The site considered here, on a stress-response A/B barrel domain-containing protein from Sulfoacidibacillus, is mostly helical and mixes small nonpolar side chains with polar and acidic ones. A binder has to cover the nonpolar patches without leaving buried polar groups short of partners. The binder is a nanobody, numbered sequentially along its chain rather than by an antibody scheme. All structures and effects on binding are computed, not measured.

Target sequence: MVEHVVLIKWKADVSEAEKQHLLESLKALRDQIEGIQELRVGHNFSARSLGYDAGLVVTFADVESLSSYGPHPLHQKVAVRLNQAADLLALDFHPL

Starting nanobody: EVQLVESGGGLVQAGGSLRLSCVASGITVSDNDFAWYRQPPGNERDWVATIFGDQTYYADSVKGRFTVSRDNAKNTLYLQMNSLEPEDTATYYCWDWDDYIWGQGTLVTVSS

Predicted structure:
């Protein structure tokens, strides 16, 4: 089992409409890409977040499934736009 | 600007070995995560190997034969391919997890 975590810090001048579109596009991937066991995305409500505004957590069975997700055309379409609109911090781990 | 350039492909006989290189610019190889994929003629792009930090992962079809590594001094990723089989014939691509960037590919042909 692999947990893929992404923290999202929006860049200056990104519209609320674009933020909402990108988060909904990430949420939609759950049903579009085989190998995703769970996908959750949401807005941060904590003050101690170093300015990170949103979070994504995706659960995979193994690294092979994560490796298929990365360059998947539907994911890459969203991910390229997201990377242009935000500073991203990613963390991948095997649950203890 | 981030760029990845693969090289080292060519014609090799079955049972042979080949080392592919992926030279990165605009990023530091030690700070990023990478993967190798291959596209056999007329087929979809398949996962080969991934390097996350100092951890490596391999597709079952290449496990024990292929090794992925970093050379931080040369800002280069390698794919060492041993015991090559005709089914390993493909265009090989490196891919940058952090920037979602592909290289241009290098063709490997394994003759029987």

In the starting model, binder framework residues Y37, W47 and W102 meet target E64, S67, P71 and Q76. The binder's CDR2 loop lies by target V63, L66, S67 and H94, and its CDR3 loop runs from target L66 to A79. Each variant is compared with the reference, the best design so far, which is initially the starting nanobody. All replacements are in the binder.

The model suggests that Y to A at position 57, in CDR2, leaves affinity lower than before. Y57 rests against target V63 and hydrogen bonds to target H94. Alanine has neither the ring nor the hydroxyl, and the variant cannot be placed reliably on the target, so the loss cannot be assigned to either contact.

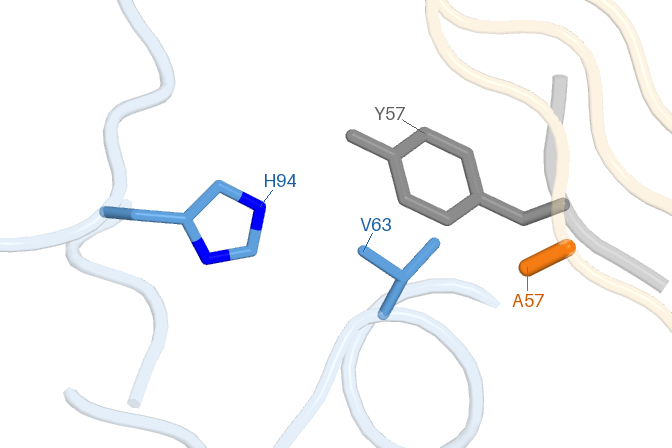
Y to A at position 57 near target V63 and H94, with the old side chain gray, the new one orange and target residues blue. These views use one predicted model apiece and draw its polar contacts as dashes; only those that persist from model to model count as bonds in the text.

Scoring Y to W at position 57 suggests essentially unchanged binding. Tryptophan keeps the contact with target V63 but gives up the hydrogen bond to H94, while binder T50 takes over from F52 against V63. A large ring may matter more here than the hydrogen bond. The reference stays.

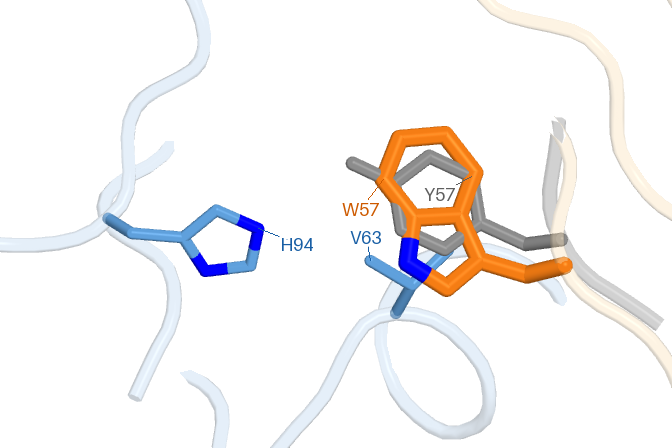
Y to W at position 57, with target V63 and H94.

Next is F to Y at position 52, in CDR2. Predicted outcome: loss of affinity. F52 lies against target V63 and L66, whereas the tyrosine variant has no dependable bound arrangement. The added hydroxyl may be crowded, or costly to strip of water, beside these nonpolar side chains.

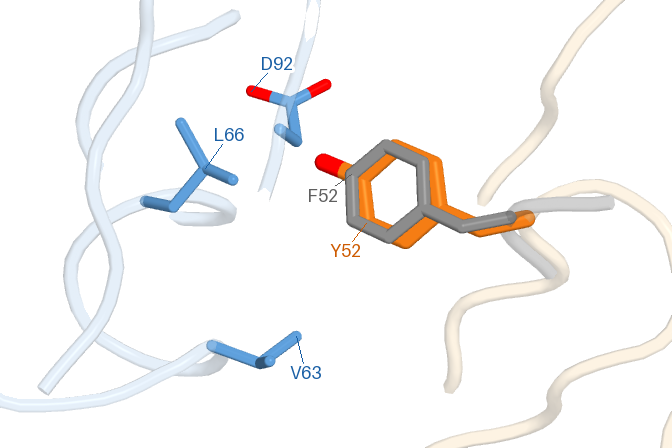
F to Y at position 52, with target V63, L66 and D92.

With F to Y at position 52 and Y to S at position 100, binding is expected to fall far below the reference. Binder Y100, in CDR3, covers target H75, Q76 and A79 and makes a backbone hydrogen bond with Q76. Again the placement is uncertain. The drop exceeds that for Y52 alone, suggesting that removing the ring at 100 carries its own cost.

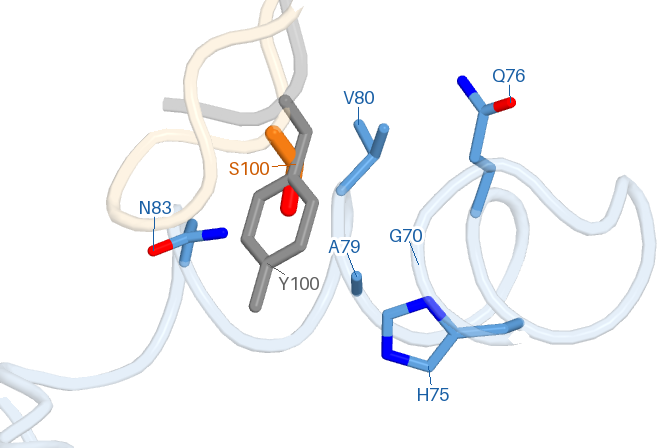
Y to S at position 100, with target H75, Q76 and A79 among the residues drawn.

The model suggests that W to V at position 95, together with Y to L at position 100, leaves affinity much lower. Binder W95 lies over target G70 and P71, where the absent glycine side chain and the proline ring suit a flat aromatic face. Both new residues are hydrophobic but smaller, and no trustworthy complex emerges. Their separate effects are unknown.

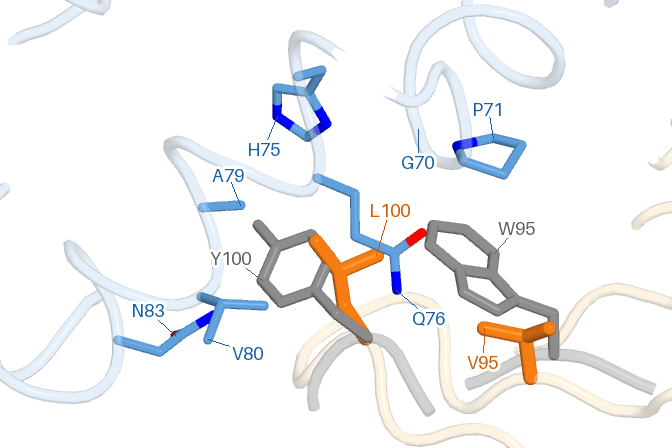
Y to L at position 100 and W to V at position 95, with target G70, P71, H75, Q76 and A79.

Scoring T to L at position 50, in CDR2, suggests better binding. The threonine hydrogen bond to target S67 disappears, and leucine only grazes V63 and S67. Its neighbors adjust: binder Y37 gains contact with S67, W47 reaches V63, and F52 moves from V63 and L66 to D92, while W97 leaves S67. The gain may come from this repacking more than from leucine's own contacts. This variant becomes the reference.

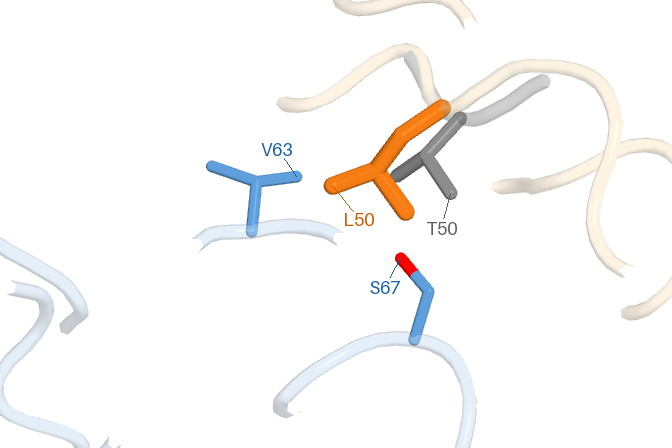
T to L at position 50, with target V63 and S67.

Next are F to Y at position 52 and Y to L at position 57. Predicted outcome: a large loss of affinity. In the reference, F52 meets target D92, and Y57 lies against V63 and H94, hydrogen bonding to the latter. The variant cannot be positioned with confidence. Y52 was already unfavorable in the earlier background, so the contribution of L57 is unresolved.

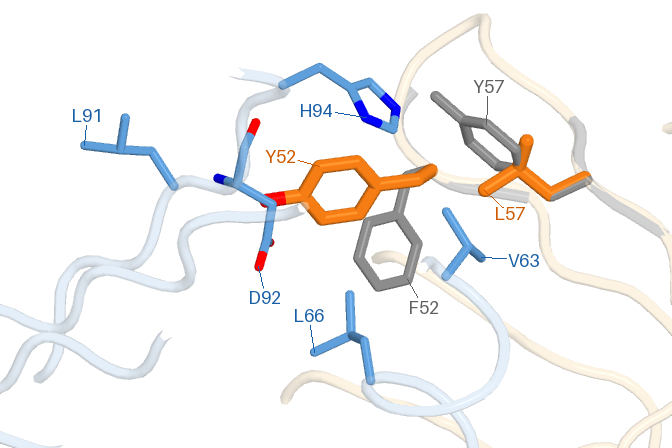
Y to L at position 57 and F to Y at position 52, laid onto the earlier design's pose, with target V63, L66, D92 and H94.

With D to R at position 98, in CDR3, binding is expected to increase. Aspartate only brushes target N83, whereas the arginine variant makes a backbone hydrogen bond with it. No salt bridge appears, so the benefit may reflect a better-seated loop or less negative charge in a run of acidic residues. R98 joins L50 in the reference.

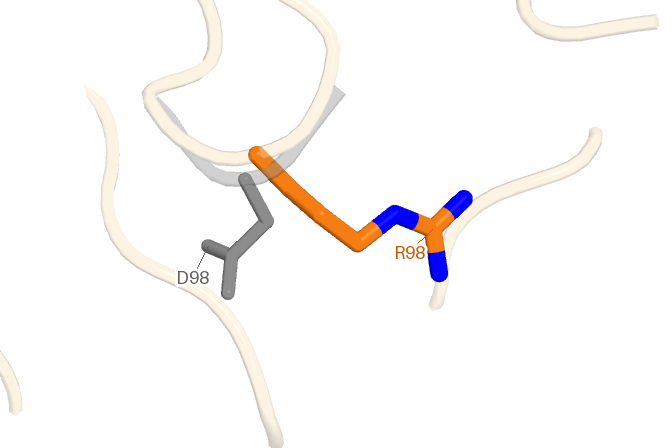
D to R at position 98, with no target residue close enough to be drawn.

The model suggests that Y to S at position 100, now alone, lowers affinity. Serine preserves the backbone hydrogen bond with target Q76 but loses the contacts with H75 and A79. The ring's coverage of this helix appears to supply something the hydrogen bond cannot.

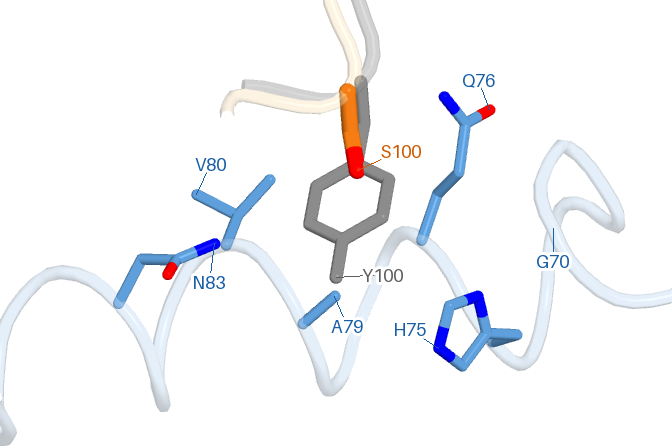
Y to S at position 100, with target H75, Q76 and A79 among the residues drawn.

Scoring F to L at position 52 suggests much poorer binding. In this reference F52 sits against target L66 and D92, which leucine scarcely reaches. Binder W95 gains a hydrogen bond to Q76, but Y100 loses its own and Y37 loses side-chain packing with S67. The branched side chain may unsettle the fit well beyond its immediate surroundings.

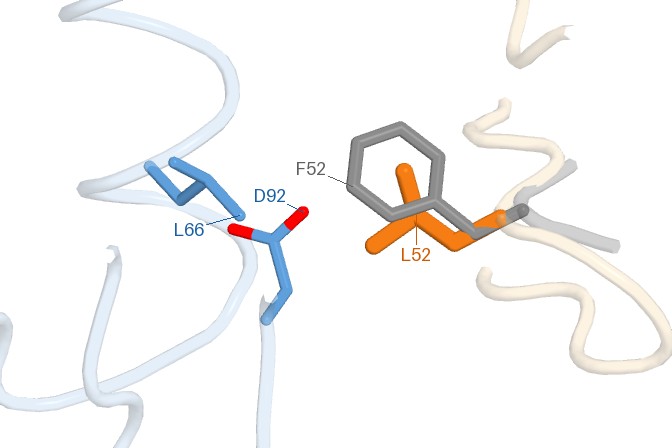
F to L at position 52, with target L66 and D92.

Next are R to D at position 98 and Y to N at position 100. Predicted outcome: a large loss of affinity. Restoring aspartate removes the backbone hydrogen bond with target N83. Asparagine makes only glancing contact with Q76, A79 and N83, losing both the ring's packing and the bond to Q76. Both replacements plausibly contribute.

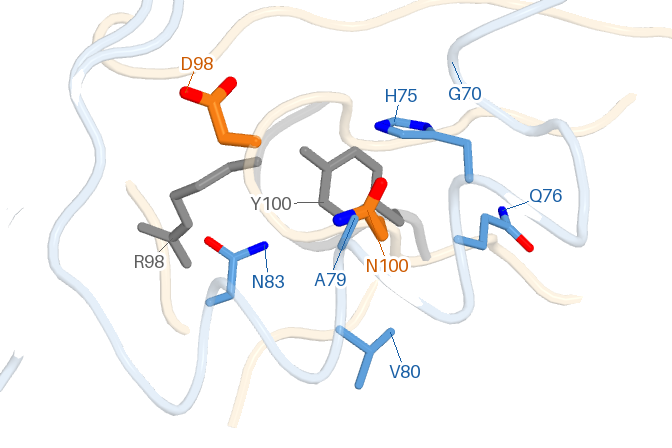
Y to N at position 100 and R to D at position 98, with target H75, Q76, A79 and N83.

With L to F at position 50 and D to G at position 99, binding is expected to decrease sharply. Phenylalanine extends the contact from target V63 to L66 and S67, and W95 gains a hydrogen bond to Q76, but binder W47 loses its bond to S67. Glycine gives up a faint contact with N83. Crowding at 50 or a looser CDR3 could be responsible; either way, added contacts do not ensure a better prediction.

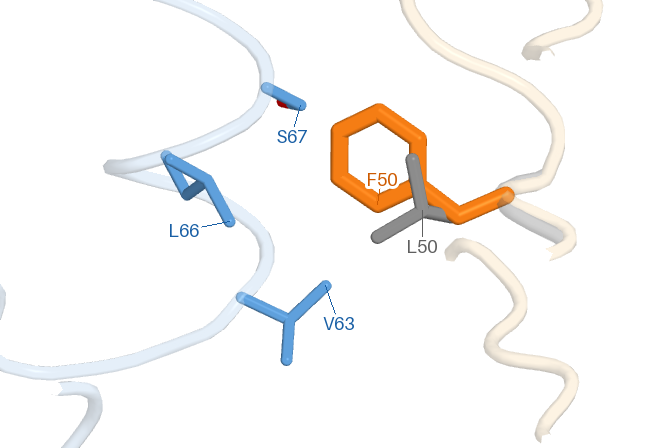
L to F at position 50, with target V63, L66 and S67.

The model suggests that F to L at position 52, with Y to H at position 100, leaves affinity far lower. Leucine hardly meets target L66. Histidine retains A79 and the backbone bond with Q76 but loses H75, and binder Y37 and W47 each lose an interaction with S67. L52 alone produced a large predicted drop, so this says little about histidine.

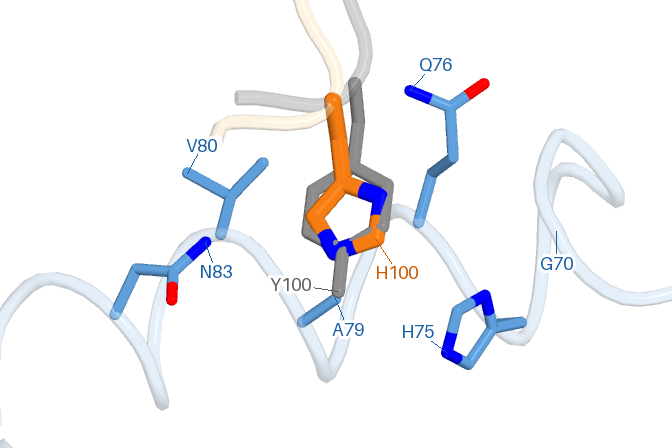
Y to H at position 100, with target H75, Q76 and A79 among the residues drawn.

Scoring D to T at position 99, in CDR3, suggests about the same binding. Both residues merely skim target N83, consistent with a peripheral position where the charge matters little. The reference keeps D99.

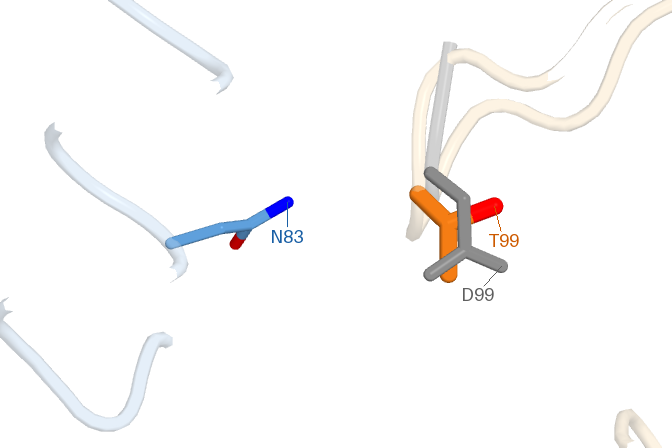
D to T at position 99, with target N83.

Next are F to G at position 52 and Y to F at position 57. Predicted outcome: gain of affinity. Glycine abandons the contacts with target L66 and D92. F57 still lies against V63 and H94, without the hydrogen bond, and binder W95 gains a hydrogen bond to Q76. The contacts do not fully explain the gain, since that bond also appears in poorer variants. Glycine may let CDR2 settle in a way that leucine and tyrosine do not, but neither replacement is tested alone. Both enter the reference.

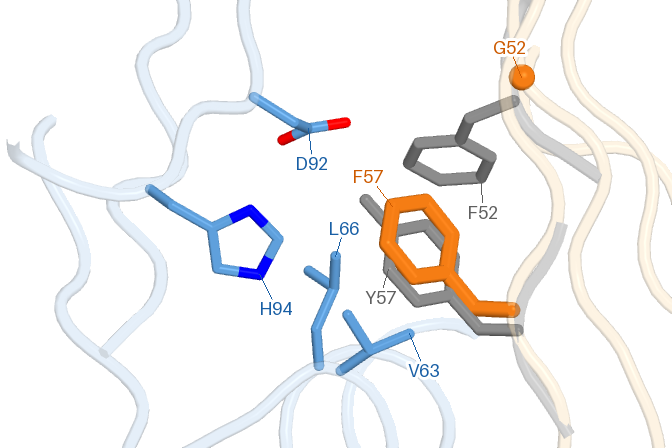
Y to F at position 57 and F to G at position 52, with target V63, L66, D92 and H94.

With F to Y at position 57 and W to K at position 97, binding is expected to decrease. Tyrosine restores the hydrogen bond to target H94, and lysine forms a salt bridge with D92. However, the tryptophan's cover over L66 and G70 is gone, as is the backbone bond between binder Y100 and Q76. The new polar pairs seemingly fail to repay those losses, though the two replacements are not separated.

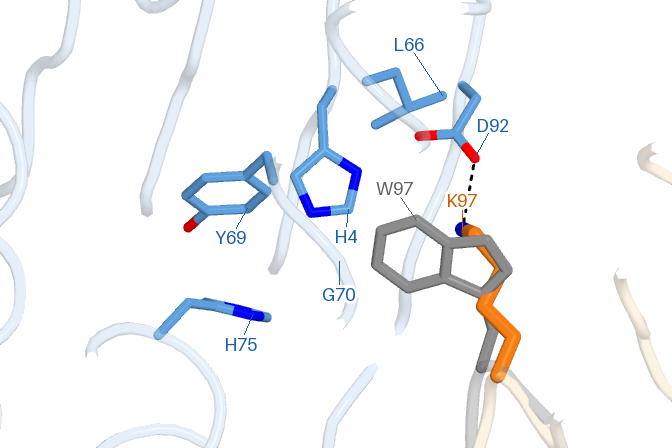
W to K at position 97, with target L66, G70 and D92 among the residues drawn.

The model suggests that Y to K at position 100 leaves affinity lower than before. Lysine keeps target A79 and the backbone bond with Q76 but no longer nestles against H75 and Q76, and binder W95 loses its hydrogen bond. A flexible chain seems a poor substitute for the broad ring.

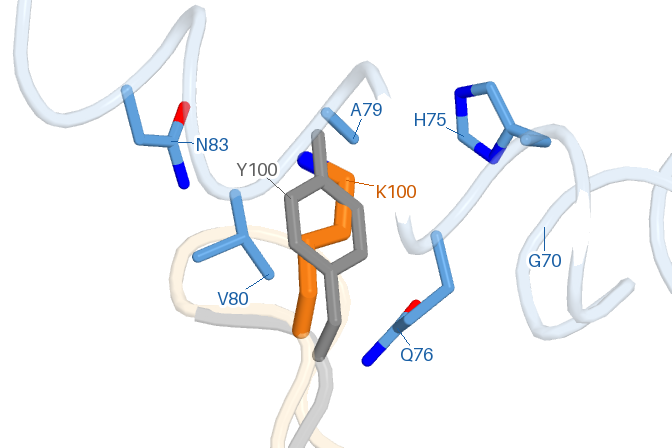
Y to K at position 100, with target H75, Q76 and A79 among the residues drawn.

The best design overall carries L50, G52, F57 and R98. It is predicted to bind far better than the start, with a confidently modelled interface.

Final nanobody: EVQLVESGGGLVQAGGSLRLSCVASGITVSDNDFAWYRQPPGNERDWVALIGGDQTFYADSVKGRFTVSRDNAKNTLYLQMNSLEPEDTATYYCWDWRDYIWGQGTLVTVSS

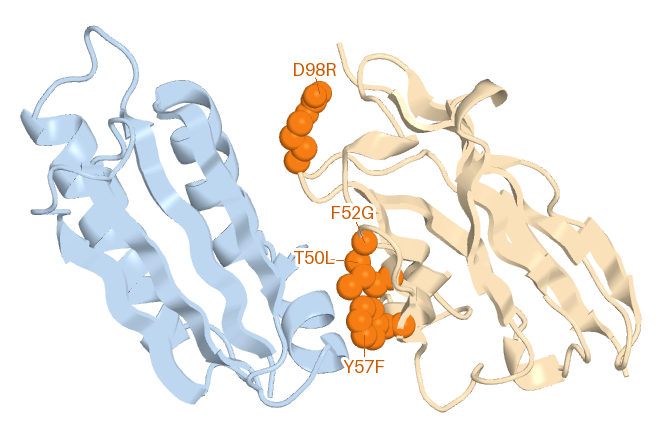
The whole final complex, with the target pale blue, the binder pale orange and side chains that differ from the start as orange spheres.

For this target, the predictions favor broad aromatic cover of the helical surface: binder Y100 over target H75, Q76 and A79, W95 over G70 and P71, and W97 over L66 and G70. The evidence is clearest for Y100, since the tryptophans are replaced only alongside other changes. Framework Y37, W47 and W102, never varied, complete the contact around S67 and P71.

Beside target V63, the predictions favor leucine at binder position 50 and an aromatic ring at 57, whose hydrogen bond to H94 appears dispensable. Glycine at 52 is favored in combination with F57. Near target N83, arginine is preferred to aspartate at 98, while 99 accepts aspartate or threonine. The predictions argue against tyrosine or leucine at 52, alanine at 57, serine or lysine at 100, and trading aromatic cover for polar pairs. Binder D33 remains close to the like-charged target D92, a possible repulsion that no variant tests.